A binder for this translational machinery protein from a Saprospiraceae bacterium faces a largely polar surface. The site spans a helix, neighbouring strands and loops, and mixes acidic and basic side chains with many glutamines. Such groups are well solvated by water, so covering them costs energy that new interactions must repay. All structures and binding outcomes here are computed, not measured.

Target sequence: MYQDKKVAGLWIDHDKAILIETPDQSNTGDFVQIKKIKSNLHGSFGSSQNANTNKISKELHDFFRQVSQQLTGIDVVYVIGPGKAQEEFRNYVKKEGLMKSVVIEIDTADAHISDNQMVAKARSHFSSVNK

Starting binder, a three-helix miniprotein: SKEEEEKLKKIYQDELIKINGEERAILAELYKMIKKKELDEEKAKELKEKLDKLLKKALEIAEKLGDEDEIEFQKQMIEAMDRLMERYEKLKSQ

Predicted starting complex, target first:
């Protein structure tokens, strides 16, 4: 199904995003490169007594925008996470007209999985749909 | 001063995003050349030189930000480049 497609795995929660990719962006290569993008949201929640709802939304949307910019040229992204950030990310990029040609597949995973487990999950996903 | 530091951090972060995109494009172009066996030594040298400059700049920015994750990512990019250049040289010698 995704033969000759550019693919990436993405772990996303409100703290961070972890982009899992092959050097050539193919679905048949190794998922050996890990790019981590940190959210500013923890800084906002860290001063939670002074938290501003508009600032939190702006920080979350800035975070999602940065993640979308790292996915330039990707045809399919497999988005996993422990909560609702996967859906929020998909909703954000759709609303902003970003990643229009990208297939966004969403899944859920335990908050406690390791980086190696995230890599294995992405590799397994793209191997199974390639068959 | 905090506002100025946050502004500078965002500028560096936005610059890294641009550099990362350029690095990925260069690696993809080099891989395509190897996969198609359409070797062009002058182009490959140009791509490697451009990538080397981007890697150095990204590492400088990552160090200024104290971004250990970005430093690790750049090391992975260097390893990917090295592997592709080894494959290139092997094909050239056939």

Edits always refer to the binder. Each variant is compared with the template, the best design so far.

The first variant combines Ile17→Leu and Asn20→His in helix 1. Ile17 rests against the target's Gln69, while Asn20 hydrogen-bonds to the target's Lys35 and Gln70. The modelled interaction gets much weaker, and the starting design remains the template. No reliable binding arrangement emerges. A histidine ring may be unable to reproduce the amide's hydrogen bonds, though the reshaped side chain at 17 could also be responsible.

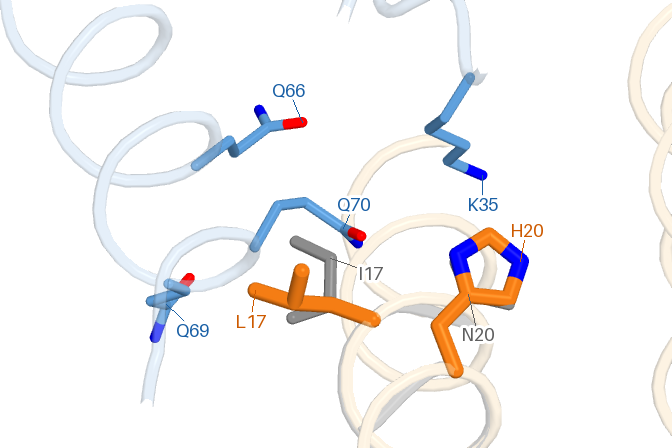
Ile17→Leu and Asn20→His, overlaid on the earlier pose near target Lys35, Gln66, Gln69 and Gln70, with old side chains gray, new ones orange and target residues blue. The close-ups each come from a single predicted structure, whose polar contacts are dashed; the text follows the consensus of the predictions, so the two can differ.

Gly21→Asn adds a side chain at a helix 1 position with no consistent target contact. The modelled interaction strengthens, and the edit is kept. Asn21 hydrogen-bonds to the backbone of the target's Gln69. Since the edit stands alone, it earns the credit, probably through this bond, although replacing flexible glycine may also steady the helix.

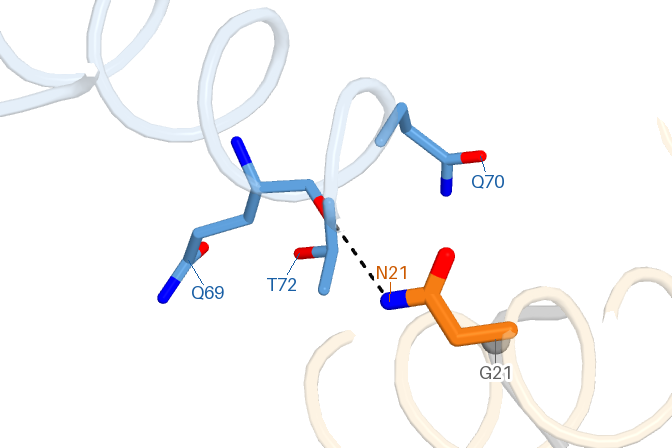
Gly21→Asn beside target Gln69, Gln70 and Thr72.

Next come Ala28→Leu and Ile71→Val. Ala28, in helix 1, lies against the target's Asp24; Ile71, in helix 3, has no lasting contact. Together they give a stronger modelled interaction, and both enter the template. Leu28 still meets Asp24, and Val71 stays out of contact. Leucine may cover more of the target loop, but the two contributions cannot be separated.

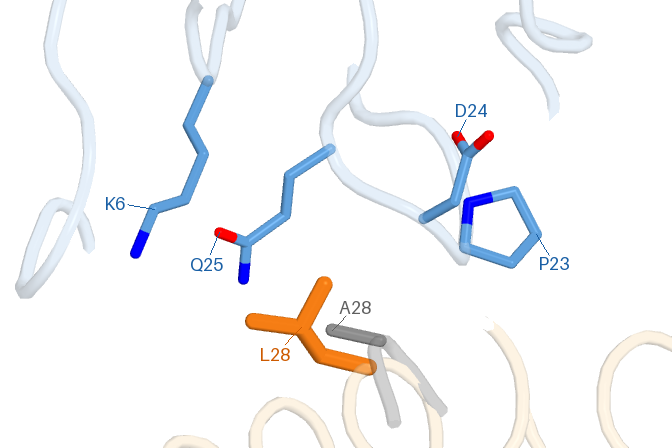
Ala28→Leu near target Lys6, Pro23, Asp24 and Gln25.

Leu28→Gln makes that neighbour of the target's Asp24 polar, and is paired with Ile78→Lys at a noncontacting position in helix 3. The modelled interaction gets stronger, so both are carried forward. Gln28 keeps the packing and adds a hydrogen bond to the target's Gln25, which the binder's Arg24 now also touches. An amide plausibly suits this polar loop better than a hydrocarbon does, though Lys78 may help without reaching the target.

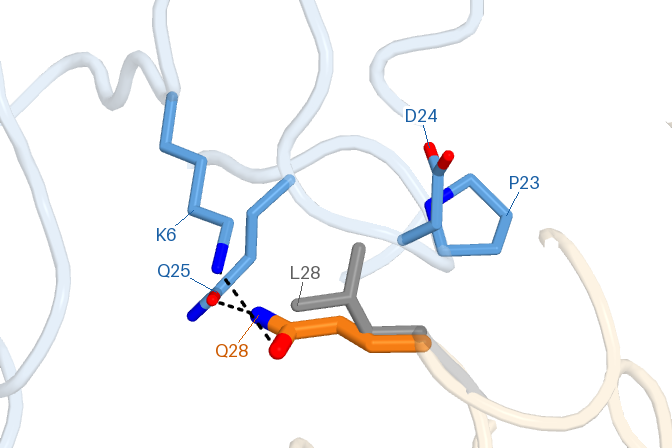
Leu28→Gln near target Lys6, Pro23, Asp24 and Gln25.

Ser93→Asn alters the end of helix 3, away from the target. The modelled interaction is essentially unchanged, and the template keeps serine. Asn93 finds no partner either, which fits a conservative change outside the interface.

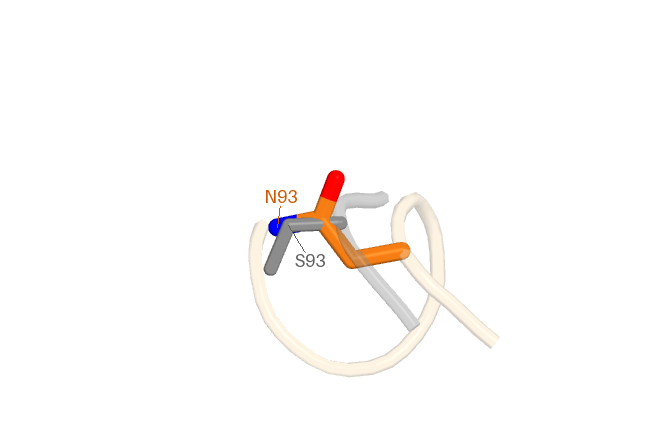
Ser93→Asn, with no target residue close enough to draw.

Gln28→Ile and Glu70→Tyr replace the amide that meets the target's Asp24 and Gln25, and the helix 3 carboxylate that forms a salt bridge with the target's Lys35. A far weaker modelled interaction results, and neither edit is retained. The binder shifts, bringing Ile28 against target Pro23 and Tyr70 against target Lys36. New contacts form with the target's Ile34 and Thr28, but binder Ile17 leaves target Gln66 and Gln69, and binder Asn20 loses target Gln70. The original polar pairings may have helped hold the helices in register.

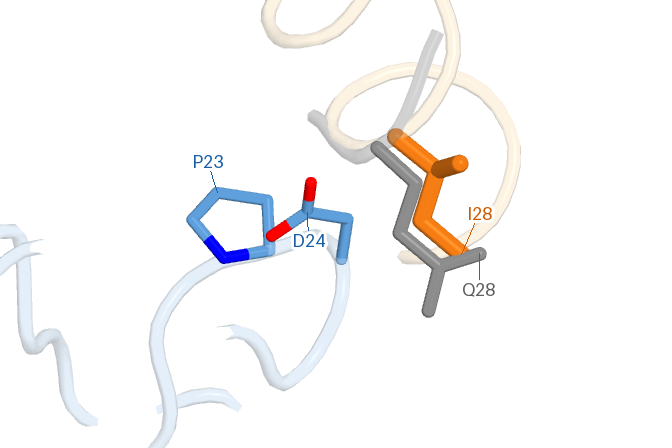
Gln28→Ile near target Pro23 and Asp24, with the earlier binder overlaid on the new pose.

Another variant pairs Asn21→Gly with Leu27→Phe in helix 1. Asn21 bonds to the backbone of the target's Gln69, and Leu27 only grazes the target's Pro23, Asp24 and Gln33. The modelled interaction weakens sharply, leaving the template as it is. The complex has no dependable pose. Because the starting design docks with glycine at 21, crowding by the phenyl ring is a reasonable suspect, on top of the forfeited hydrogen bond.

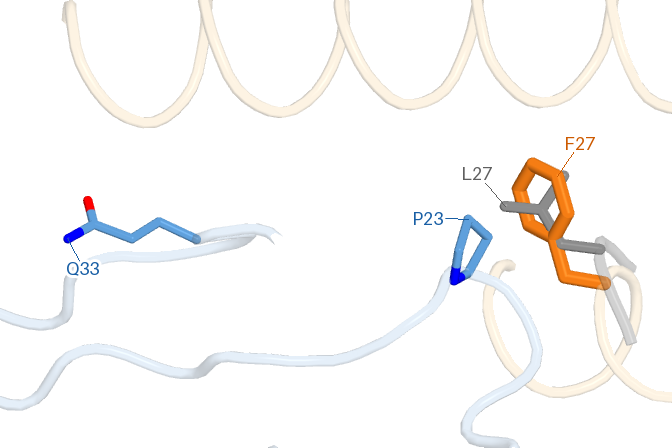
Leu27→Phe beside target Pro23 and Gln33.

Glu23→Gln in helix 1 and Leu51→Phe in helix 2 involve residues with no regular target contact. The modelled interaction becomes stronger, and the template takes both. Neither new residue engages the target, so contacts do not explain the gain. An effect on the binder's charge or internal packing is possible.

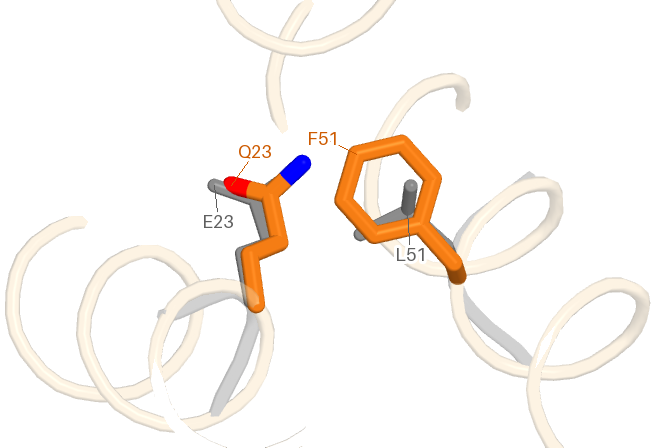
Glu23→Gln and Leu51→Phe, with no target residue within drawing range.

Asp14→Glu lengthens a helix 1 acid paired with the target's Arg65, while Phe73→Leu trims a helix 3 residue lying on the target's Ile34 and Lys35. This makes the modelled interaction much weaker, and the pair is dropped. Neither replacement holds a steady contact. Charge or hydrophobicity alone seems insufficient: glutamate may misplace the carboxylate, and leucine lacks the ring's broad face.

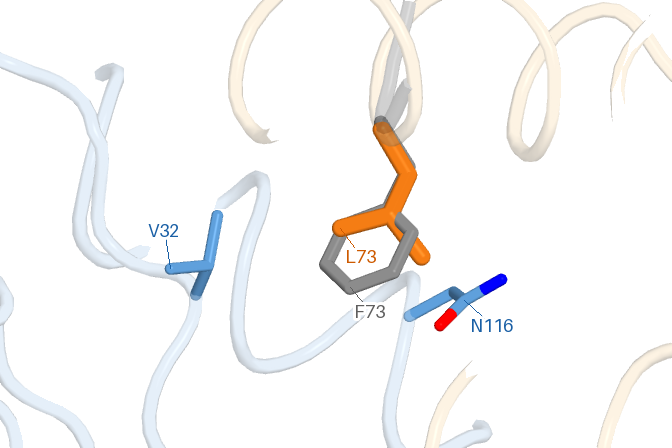
Phe73→Leu with target Val32 and Asn116, the earlier binder overlaid on the new pose.

Asn21→Leu replaces the hydrogen-bond partner of the target's Gln69 backbone, and Lys35→Asp reverses a helix 1 charge paired with the target's Asp24. The modelled interaction stays about level, so the template stands. Leu21 settles against target Gln70 and Thr72, while Asp35 sits near the like-charged Asp24. Binder Gln76 loses target Gln33, and binder Arg83 loses its salt bridge to target Asp30. The new packing may offset these losses, or the lost pairings may be worth little.

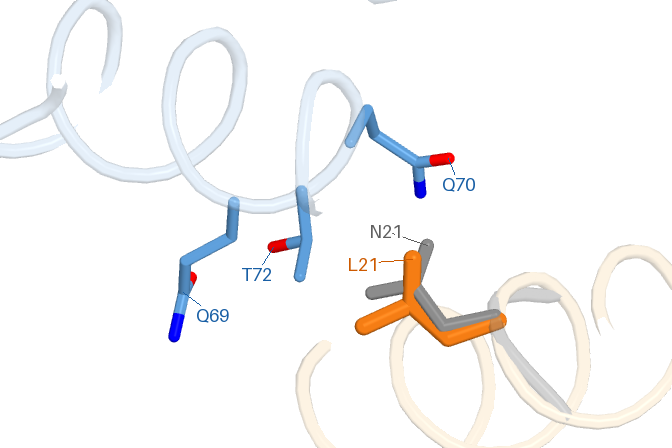
Asn21→Leu beside target Gln69, Gln70 and Thr72.

Gln28→Asp and Tyr31→Lys put charges along the target's loop, where Gln28 meets Asp24 and Gln25 and Tyr31, also in helix 1, covers Pro23 and Asp24. The modelled interaction is far weaker, and both edits are discarded. Asp28 forms a salt bridge with target Lys6 but lies close to Asp24. Lys31 pairs with Asp24 and hydrogen-bonds to target Ser26 and Thr28. Elsewhere, binder Phe73 and Arg83 lose target Ile34 and Asp30, respectively, and binder Lys10 approaches target Lys58. The new ion pairs apparently cannot repay the repulsion and lost packing.

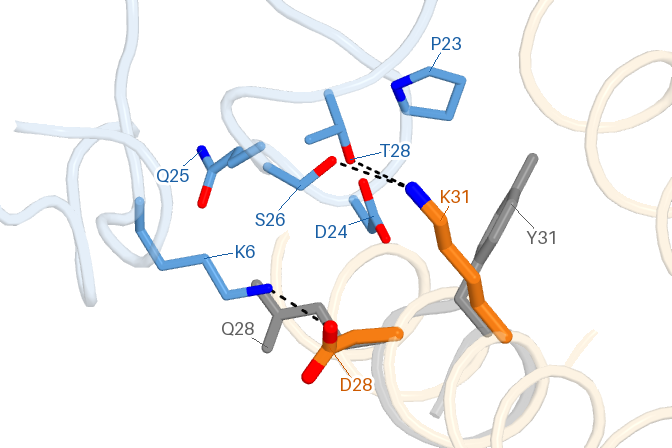
Gln28→Asp and Tyr31→Lys among target Lys6, Pro23, Asp24, Gln25, Ser26 and Thr28.

Lys10→Gln neutralizes a helix 1 residue that pairs with the target's Asp62 while lying near its Arg65. It comes with Asn20→Tyr, at the partner of target Lys35 and Gln70. The modelled interaction loses much of its strength, and the template is retained. Gln10 merely brushes target Gln66, while Tyr20 bonds to target Glu21 and leans on Gln70. The pose moves, redirecting binder Arg24 toward the target's backbone and taking binder Ala80 off target Pro23. The bulky ring may force this movement, though the missing salt bridge could contribute.

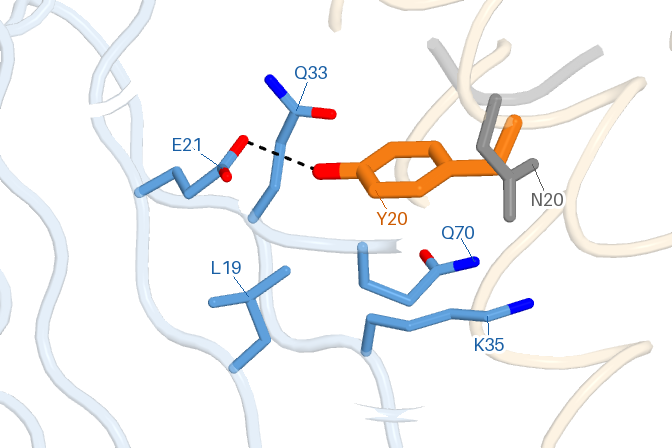
Asn20→Tyr among target Leu19, Glu21, Gln33, Lys35 and Gln70.

Arg24→Lys and Gln28→Asn each preserve a chemical class in helix 1. Arg24 engages the target's Glu21, Gln25 and Gln70; Gln28 engages its Asp24 and Gln25. A much weaker modelled interaction follows, and neither is adopted. Lys24 keeps the salt bridge to Glu21 and bonds to Gln70, but no longer packs against Gln25. Asn28 hardly reaches target Lys6 and Gln25, and helix 3 loses contacts with target Gln33 and Asp30. Both shorter side chains probably leave the loop less well held.

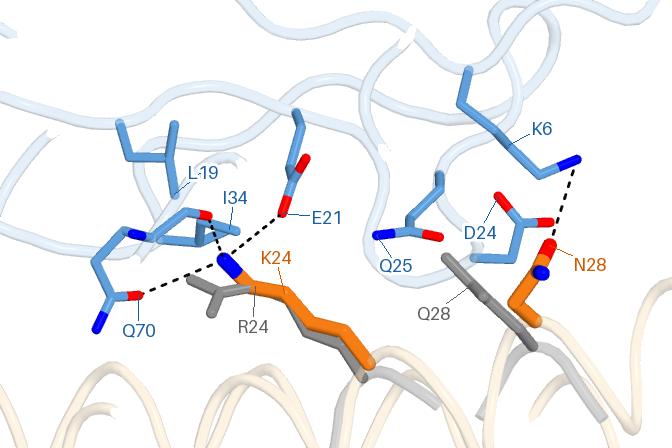
Arg24→Lys and Gln28→Asn among target Lys6, Leu19, Glu21, Asp24, Gln25, Ile34 and Gln70.

Ile17→Phe enlarges the residue resting on the target's Gln66 and Gln69, while Leu27→Gly removes a side chain that skims target Pro23, Asp24 and Gln33. The modelled interaction weakens greatly, and the template is unchanged. Phe17 lies on Gln69 and Gln70, and Gly27 scarcely meets Asp24. Binder Lys35 gains a salt bridge to target Asp4, but binder Asn20 and Arg83 lose target Gln70 and Asp30, respectively. The ring may disturb its neighbour's hydrogen bonding, and glycine may loosen the helix.

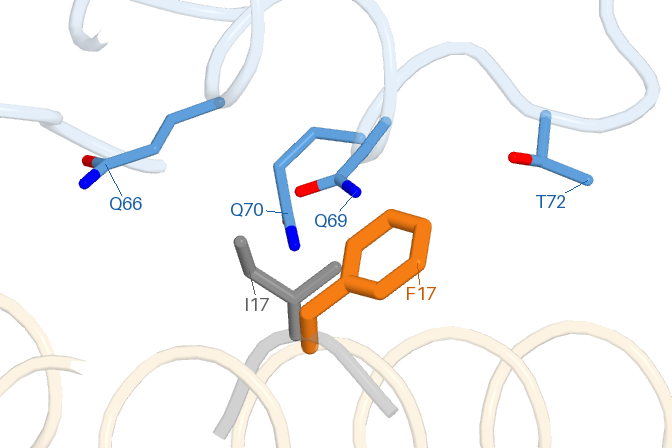
Ile17→Phe beside target Gln66, Gln69, Gln70 and Thr72.

Asp14→Glu returns, now with Glu70→Thr. The original acids pair with the target's Arg65 and Lys35, respectively. The modelled interaction gets far weaker, and the edits are set aside. No trustworthy pose is found. Disturbing salt bridges on both contacting helices may leave too little to orient the binder.

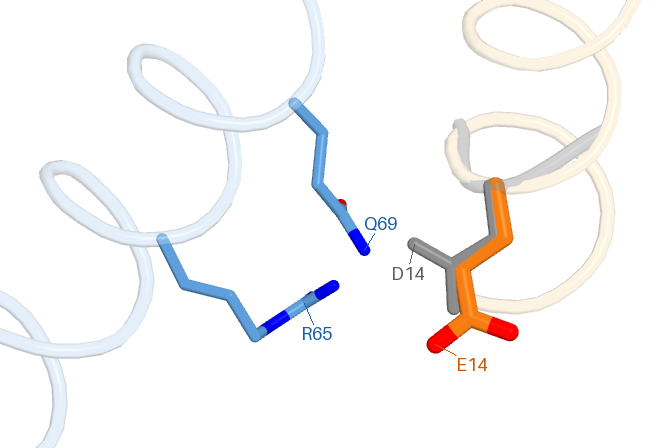
Asp14→Glu overlaid on the earlier pose, near target Arg65 and Gln69.

Asn20→Arg changes the partner of the target's Lys35 and Gln70, while Ala80→Ile enlarges a helix 3 residue touching the target's Pro23. The outcome is a much weaker modelled interaction, and neither edit is kept. The binder's placement is too uncertain to assign contacts. Arginine would bring bulk and positive charge near the target's lysines, and isoleucine may not fit against the proline.

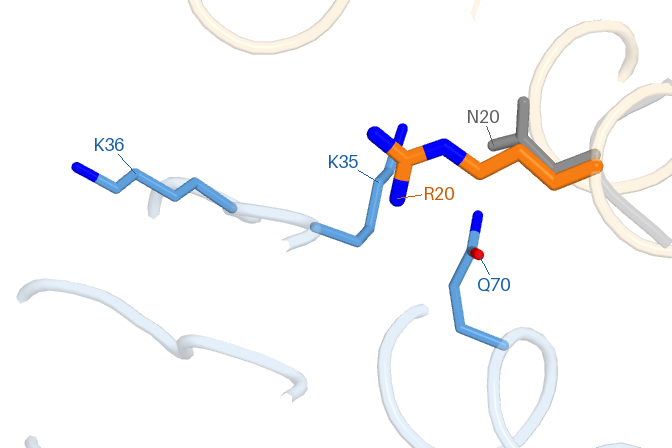
Asn20→Arg overlaid on the earlier pose, near target Lys35, Lys36 and Gln70.

The best design overall is the template carrying Gly21→Asn, Glu23→Gln, Ala28→Gln, Leu51→Phe, Ile71→Val and Ile78→Lys. Its modelled interaction is far stronger than that of the start, and its interface is predicted with confidence.

Final sequence: SKEEEEKLKKIYQDELIKINNEQRAILQELYKMIKKKELDEEKAKELKEKFDKLLKKALEIAEKLGDEDEVEFQKQMKEAMDRLMERYEKLKSQ

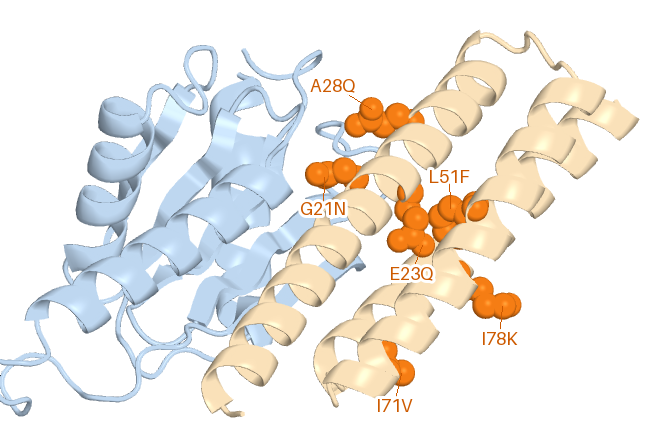
The final complex, with the target pale blue, the binder pale orange and side chains that differ from the start as orange spheres.

The predictions favor a binder that meets this target with helices 1 and 3, matching side-chain length as well as chemistry. On helix 1, they favor compact Asn20 between target Lys35 and Gln70, long Arg24 reaching target Glu21, Gln25 and Gln70, and neutral Gln28 along the loop at target Asp24. Position 21 prefers asparagine to glycine, and leucine may also serve. Binder Lys10, Asp14, Lys35, Glu70 and Arg83 complement target Asp62, Arg65, Asp24, Lys35 and Asp30, respectively. Packing comes from binder Ile17 on the target's helical glutamines, Tyr31 and small Ala80 on target Pro23, and Phe73 on target Ile34 and Lys35, with binder Gln76 bonding to the Ile34 backbone.

The predictions disfavor larger residues at binder position 20, a longer acid at 14, loss of the acid at 70 or the rings at 31 and 73, shortening at 24 and 28, and the replacements tried at 17 and 27. These warnings all come from paired edits, so the cost of each alone remains uncertain.